Client: The target is a carboxymuconolactone decarboxylase family protein from Mycobacterium sp.

Target sequence: MAKIAFPNRGDVPADLAVILDQMPAMAPVEMLAHSPVLARQFLRLARAQFTTLDLTARNREILILSVAAHVHCEYEYEQHIPISQDAGVDATLREAIWTGKLASEELSSQEHGLIEFVRDVLLSHSVSEPTMAAIRSHFSAREIVEILQLIGVYWGFGRLCTVLDIEIETPDGFTSVSAVSNLSDS

Starting binder sequence: GKRRERRVRRIRRKAIRKLDKIVRKFEKEIEKTKSKEELEKLYKKSEKKIKKVLKNYEKAMKKVGAPPHFSPLWILIVSFMLIYPDHLKEHFKN

Predicted structure:
């Protein structure tokens, strides 16, 4: 049971309430709707993350899973199982990231550098020079900024879930074309 | 198998690109609307295109024997849903 109540739908601005009713149930987004301005910005940022980054989808998902493991956010991990699979992250790698048992994984030097960078960013105020050198050798300045911003976003999402004890709902949440028909007041 | 997984990824990426293109075009064209009626007409037109992409996605996934999961397609749909009320409030209610 979440440690604070979810917002009453009547207290959410009408346009956002319609969106929440028509999208798959995502409890952290419903909790964010206590602050409609932040909920809207989170949803807009989510689009940018999946469509417009220079960071590859595979590396994005490795990053997100690494953050989820660090903060121990089961919600974030479970939500990203199908997304990471589509991005080419298989179950063996996901489980290795979750448990921290990466020694047997076939990771490229780029992927290893990314996982180390995420860990260093989350554990300290600064990044070790070897880790920083590795990340610069594999990623552009734009990609490094994208990585840093995503770490913050998914740390914040993960901490929202873990601090408020937001429980996991249906793993996939999506159904079909019927979700789109609700957009038009059908 | 690995061949089926590659086909599924290709189908999903194609749907994502098409949805993103529709949303980007809607964002561009919405700035040119001069009335609430024009805005609603443009929204309905874009919604129809989105529905067609989702139908084609479902058919393609059925042909390869894969469930037509909409994650992360749903993020693009939600983005589209946010643009219309934001623009309406900003331009036609002040």
């Amino acid at each position: 049971m979440a440690k604070i109540a979810f917002p009453n739908r009547g207290d959410v601005p009408a346009d956002l309430a319609v969106i929440l009713d028509q999208m798959p149930a995502m409890a952290p987004v419903e909790m964010l709707a206590h602050s409609p301005v932040l909920a809207r910005q989170f949803l807009r940022l989510a689009r940018a993350q999946f469509t417009t980054l220079d960071l590859t989808a595979r590396n994005r998902e490795i990053l997100i899973l690494s953050v989820a493991a660090h903060v121990h956010c089961e919600y974030e991990y479970e939500q990203h199982i199908p997304i990471s699979q589509d991005a080419g992250v298989d179950a063996t790698l996901r489980e290795a990231i979750w448990t921290g048992k990466l020694a047997s994984e076939e990771l490229s030097s780029q992927e290893h550098g990314l996982i180390e960078f995420v860990r260093d960013v989350l554990l300290s105020h600064s990044v070790s020079e070897p880790t920083m050198a590795a990340i610069r050798s594999h990623f552009s300045a734009r990609e490094i900024v994208e990585i840093l911003q995503l770490i913050g976003v998914y740390w914040g999402f993960g901490r929202l879930c873990t601090v408020l004890d937001i429980e996991i709902e249906t793993p996939d949440g999506f159904t079909s074309v019927s979700a789109v028909s609700n957009l038009s007041d059908s | 198998g690995k061949r089926r997984e590659r086909r599924v990824r290709r189908i999903r990426r194609k749907a994502i690109r098409k949805l993103d293109k529709i949303v980007r075009k809607f964002e561009k064209e919405i700035e040119k609307t001069k009335s609430k009626e024009e805005l609603e007409k443009l929204y309905k037109k874009s919604e129809k295109k989105i529905k067609k992409v989702l139908k084609n996605y479902e058919k393609a996934m059925k042909k390869v024997g894969a469930p037509p999961h909409f994650s992360p397609l749903w993020i693009l749909i939600v983005s589209f849903m946010l643009i219309y009320p934001d623009h309406l409030k900003e331009h036609f209610k002040n």

All structures and binding outcomes here are computed, not measured.

The first step changes the binder by Tyr43Leu/His69Asn/Ser71Ile. What happens?

Consultant: Predicted affinity falls, so the starting design remains the current lead. Binder Tyr43 in helix 2 and loop residue His69 have no stable target contacts, and Ser71 in helix 3 only grazes target Ile83 and Phe174. The variant cannot be placed reliably, and these sparse contacts don't explain why.

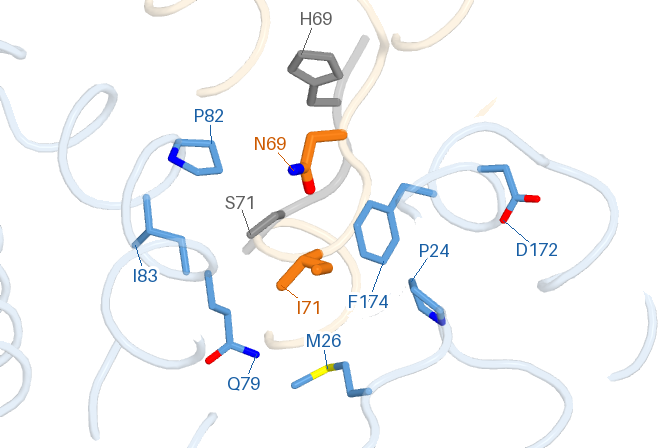
Ser71Ile and His69Asn near target Pro82, Ile83 and Phe174, with old side chains gray, new ones orange and target residues blue. In every panel, a dashed line is a polar contact in that particular model; the text counts only contacts that most of the models share.

Client: What about Arg9Trp/Arg24His/Pro72Arg?

Consultant: The set is predicted to be tolerated, with no real gain, and is not kept. Binder Trp9 adds a backbone hydrogen bond to target Asp86, and His24 removes a positive charge near target Arg47. Binder Arg72 hydrogen-bonds to the backbone of target Phe50 but approaches the like-charged Arg60, while binder Asp20 loses its salt bridge to target Arg47. These effects may cancel.

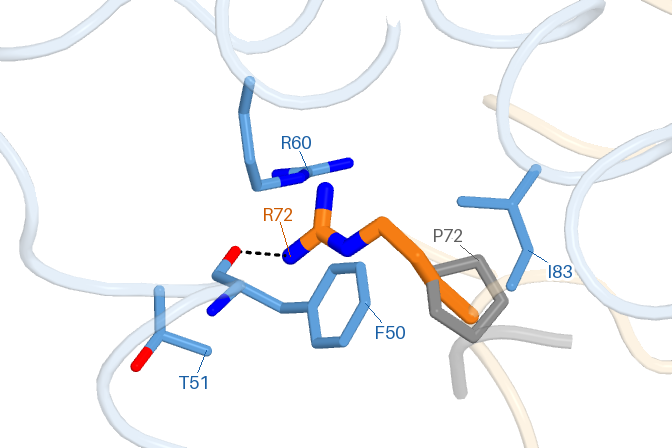
Pro72Arg with target Phe50, Thr51, Arg60 and Ile83.

Client: And Tyr43Glu/Phe80Ser?

Consultant: That gives a large predicted loss and is dropped. Neither original residue touches the target consistently, yet the variant has no dependable binding position. These aromatic rings may support the binder's own fold, which polar replacements could loosen.

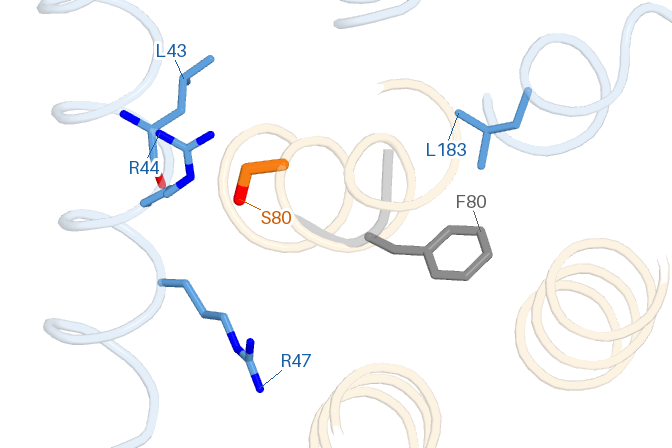
Phe80Ser, overlaid on the earlier design's pose, with target Leu43, Arg44 and Arg47.

Client: How does Leu82Trp fare?

Consultant: It is expected to reduce affinity, so leucine stays. Binder Leu82, in helix 3, nestles against target Ile19, Arg40 and Leu43. With tryptophan the binding arrangement becomes uncertain, suggesting that its broad ring is too bulky for this space.

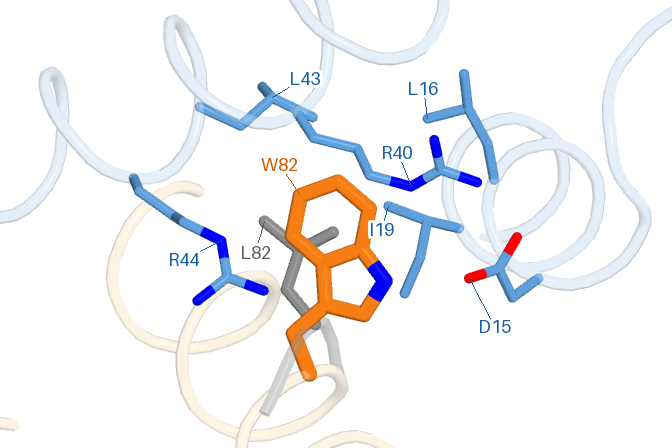
Leu82Trp among target Ile19, Arg40, Leu43 and Arg44.

Client: What comes of Glu27Tyr/Trp74Met/Leu76Ser?

Consultant: Predicted affinity decreases sharply, and the current lead stands. Binder Glu27 forms a salt bridge with target Arg47, Leu76 leans on that same arginine, and Trp74 covers target Gln22, Met23 and Pro24. Removing the charge and shrinking both hydrophobic side chains leaves no reliable complex, though the blame can't be divided.

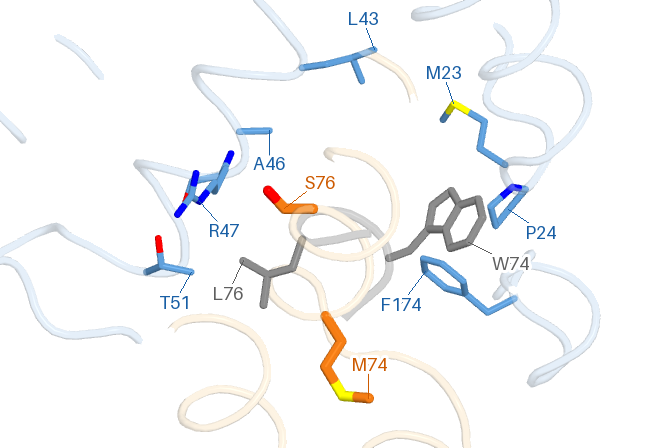
Trp74Met and Leu76Ser, overlaid on the earlier design's pose, with target Met23, Pro24 and Arg47.

Client: What does Leu54Val/Val78Ala do?

Consultant: It brings a large predicted gain and becomes the current lead. Binder position 54, in helix 2, merely brushes the target before and after. In helix 3, Ala78 keeps valine's contact with target Leu43 but gives up Ile19. Meanwhile the binder's loop finds new partners: His69 meets target Pro171, and Phe70 meets target Pro82 and Ile83. Smaller side chains may let the binder settle better, but neither change can be credited alone.

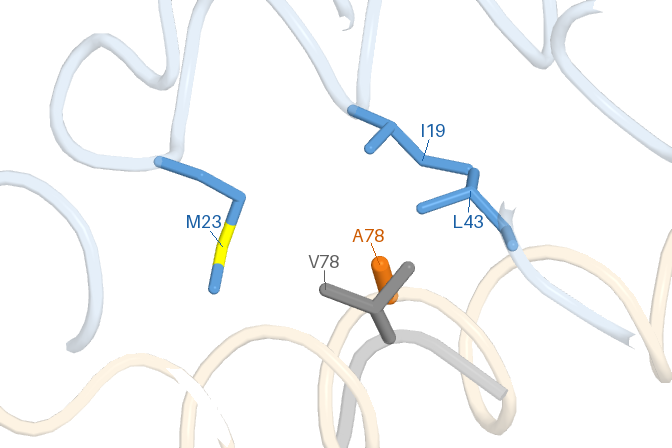
Val78Ala with target Ile19, Met23 and Leu43.

Client: Next is Glu5Asn/Met81Ala/Asp86Asn.

Consultant: Predicted affinity falls, and the set is discarded. Binder position 5 stays marginal, and Ala81 keeps target Ile19 but trades Val18 for Leu183. Neutralizing binder Asp86 removes its salt bridges to target Arg40 and Arg44, a plausible cost even though repulsion from target Asp15 also disappears.

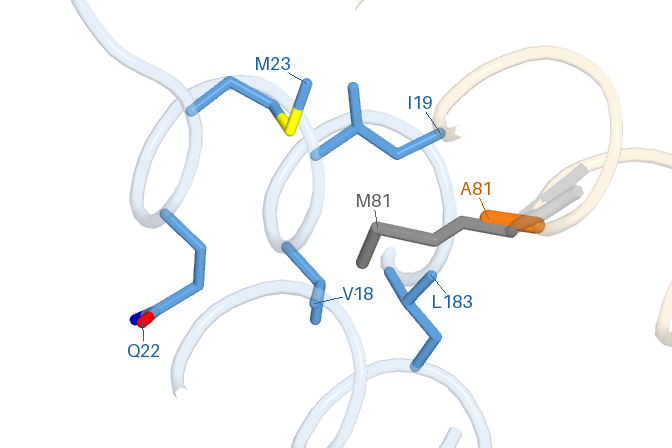
Met81Ala with target Val18, Ile19 and Leu183.

Client: And Met61Arg alone?

Consultant: It is predicted to be damaging and is left out. Neither residue at this helix 2 position holds a target contact. Elsewhere, the binder's loop contacts rearrange and its Asp86 loses the bridge to target Arg40, so the effect is probably indirect.

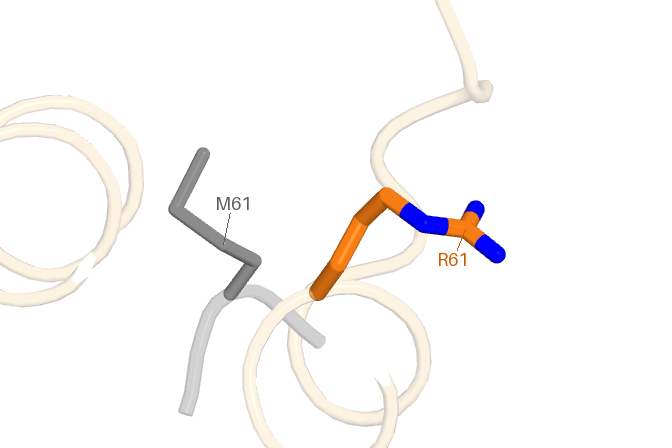
Met61Arg, with no target residue close enough to be drawn.

Client: What about Glu27Asp/Met81Ser/Leu82Pro?

Consultant: A steep predicted loss rules it out, and the variant has no trustworthy placement. The changes shorten the acid that reaches target Arg47 and strip hydrophobic cover from target Val18, Ile19 and Leu43. Proline may also disrupt helix 3, since it lacks a backbone hydrogen-bond donor.

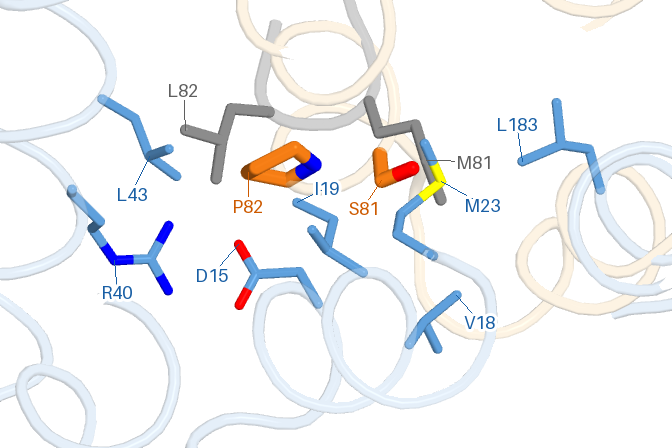
Leu82Pro and Met81Ser, overlaid on the earlier design's pose, with target Val18, Ile19, Arg40 and Leu43.

Client: How does Val54Phe/Ile77Val/Asp86Glu compare?

Consultant: Predicted affinity is essentially unchanged, so the current lead stays. Binder Phe54 reaches target Val180, and Val77 reaches target Leu183. Binder Glu86 keeps the salt bridge to target Arg44, while losing both the one to Arg40 and the repulsion from Asp15. The longer acid seems acceptable in this company.

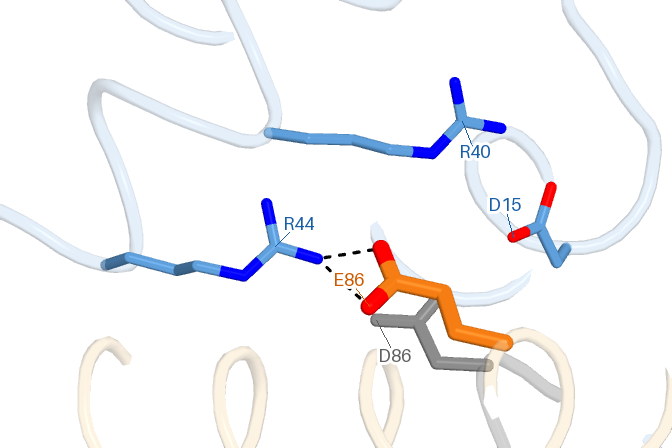
Asp86Glu with target Asp15, Arg40 and Arg44.

Client: What happens with Pro85Gln?

Consultant: It is expected to enhance affinity and joins the current lead. Binder Pro85, in helix 3, simply rests against target Asp15. Glutamine keeps that contact, reaches target Ile19, and hydrogen-bonds to Arg40 and the Asp15 backbone. Binder Lys89 also gains a salt bridge to target Asp15. An amide that both donates and accepts hydrogen bonds appears well suited to this polar edge, and removing proline may steady the helix.

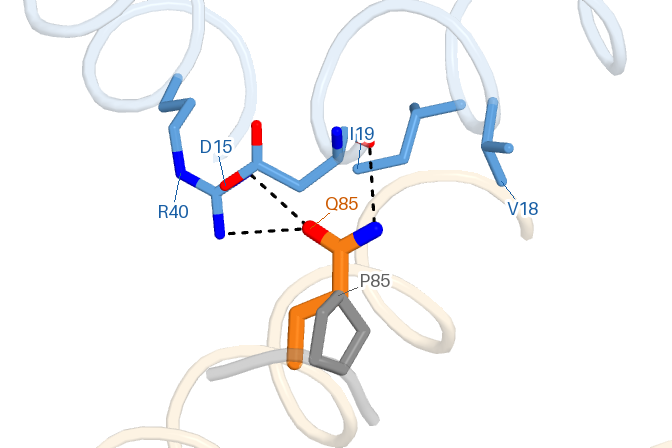
Pro85Gln with target Asp15, Ile19 and Arg40.

Client: And Val23Gln/Ile75Tyr/Gln85Gly?

Consultant: Predicted affinity falls a long way, and none is kept. Binder Gln23 gains a hydrogen bond to target Arg47. Tyr75 retains isoleucine's contacts with target Ala46 and Phe50, leaves Arg47, and spreads to Met23, Met26, Phe42 and Leu43. Gly85, however, loses all of glutamine's interactions. That loss, or crowding by tyrosine, may outweigh the added contacts.

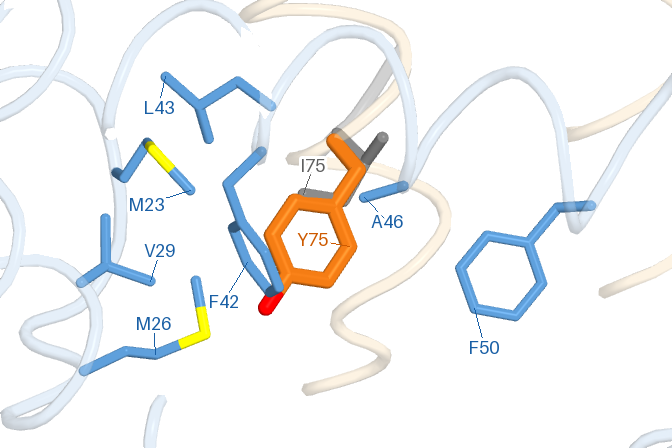
Ile75Tyr among target Met23, Met26, Phe42, Ala46 and Phe50.

Client: What does Arg24His/Ala66Leu give?

Consultant: The pair is predicted to be neutral and isn't adopted. In helix 1, His24 relieves repulsion from target Arg47 but forfeits a hydrogen bond to the target's Thr51 backbone, possibly an even trade. Binder loop position 66 stays out of contact, and the binder shifts on the target.

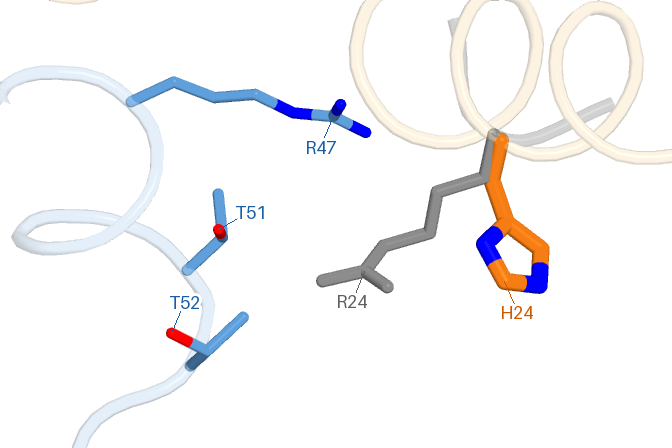
Arg24His with target Arg47, Thr51 and Thr52.

Client: How about Leu82Ile?

Consultant: It is predicted to be tolerated, without a clear gain, so the current lead keeps leucine. Isoleucine preserves the contacts with target Ile19, Arg40 and Leu43 and adds Arg44. Unlike tryptophan, it matches leucine's size, which probably explains the fit.

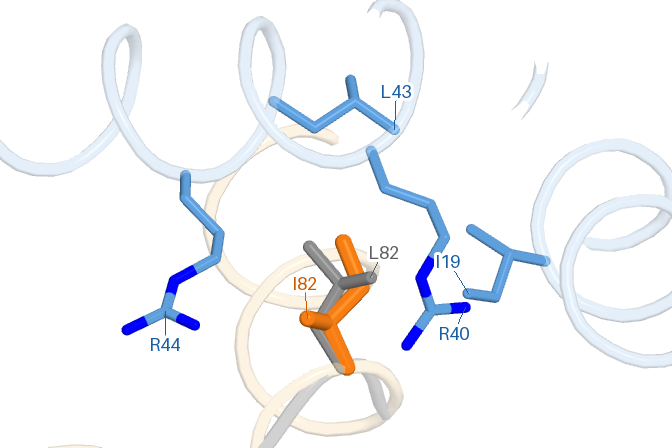
Leu82Ile with target Ile19, Arg40, Leu43 and Arg44.

Client: And Ile83Thr?

Consultant: Predicted affinity decreases, so isoleucine stays. Binder Ile83, in helix 3, only skims target Arg47, and threonine makes no lasting contact. Binder Pro68 and Phe70 also lose target Phe174 and Pro82, respectively. The isoleucine may help through internal packing, since its direct contact explains little.

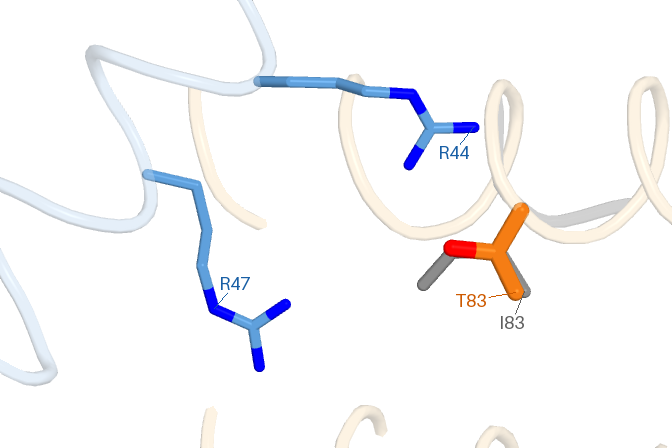
Ile83Thr near target Arg44 and Arg47.

Client: What follows from Pro67Glu/Asp86His?

Consultant: This is a predicted loss, and the pair is set aside. Binder loop position 67 remains peripheral, though nearby Phe70 moves from target Pro82 and Ile83 to Met23 and Pro24. Binder His86 cannot replace the salt bridges to target Arg40 and Arg44. As with asparagine, the missing negative charge is a likely contributor, but isn't isolated.

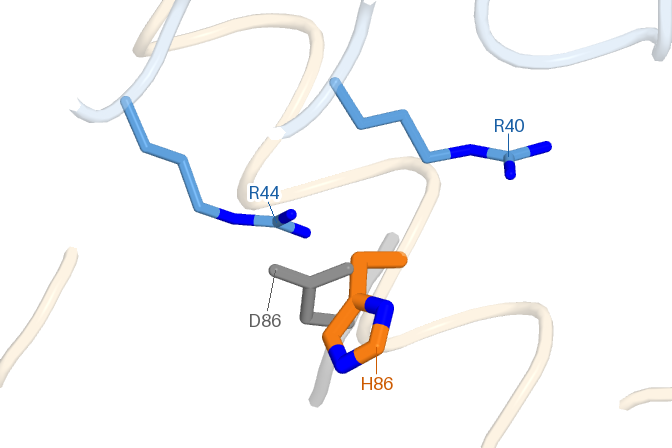
Asp86His with target Arg40 and Arg44.

Client: What about Asp20Glu/Ser79Val/Leu82Ile?

Consultant: Predicted affinity rises, and all three enter the current lead. In helix 1, Asp20 only grazes target Thr51, whereas the longer Glu20 lies against it and forms a salt bridge with Arg47. Binder Val79 keeps serine's contact with target Arg47 and adds hydrophobic contact with Leu43. Ile82 again adds target Arg44. Since Leu82Ile alone is neutral, the gain probably involves one or both of the other changes.

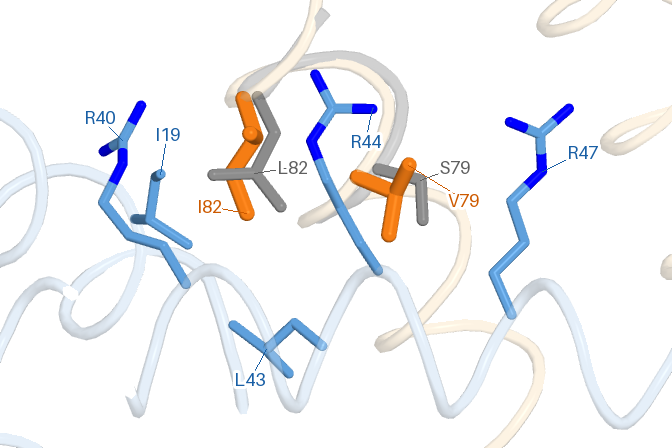
Leu82Ile and Ser79Val with target Ile19, Leu43, Arg44 and Arg47.

Client: Which design is best overall?

Consultant: That one, with a confidently modelled interface and a large predicted gain over the start. It carries Asp20Glu/Leu54Val/Val78Ala/Ser79Val/Leu82Ile/Pro85Gln.

Final sequence: GKRRERRVRRIRRKAIRKLEKIVRKFEKEIEKTKSKEELEKLYKKSEKKIKKVVKNYEKAMKKVGAPPHFSPLWILIAVFMIIYQDHLKEHFKN

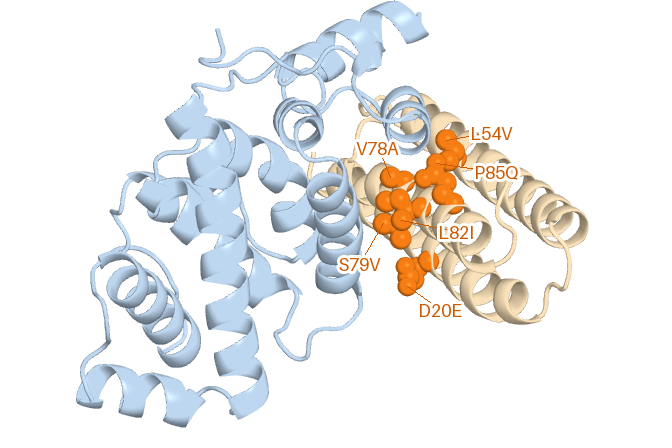
The whole final complex, with the target pale blue, the binder pale orange and side chains that differ from the start as orange spheres.

Client: So what does this target want from a binder?

Consultant: The predictions favor a closely fitted hydrophobic face on helix 3. Binder Trp74 covers target Gln22 to Pro24, Ile75 meets Ala46 and Phe50, and Met81 meets Val18 and Ile19. Near target Leu43, the favored combination is a small residue at binder position 78, valine at 79, and leucine or isoleucine at 82. Binder loop residue Phe70 extends this face to target Pro82 and Ile83.

Around it, the predictions favor complementary polar groups: glutamates at binder positions 20 and 27 for target Arg47, an acid at 86 for target Arg40 and Arg44, and Gln85 and Lys89 for target Asp15.

They argue against tryptophan at binder position 82, threonine at 83 and arginine at 61. Less certainly, because the changes come in groups, they disfavor neutralizing binder Asp86, shrinking Trp74 or Met81, putting proline or glycine into this stretch of helix 3, and replacing Tyr43 or Phe80, which may support the fold.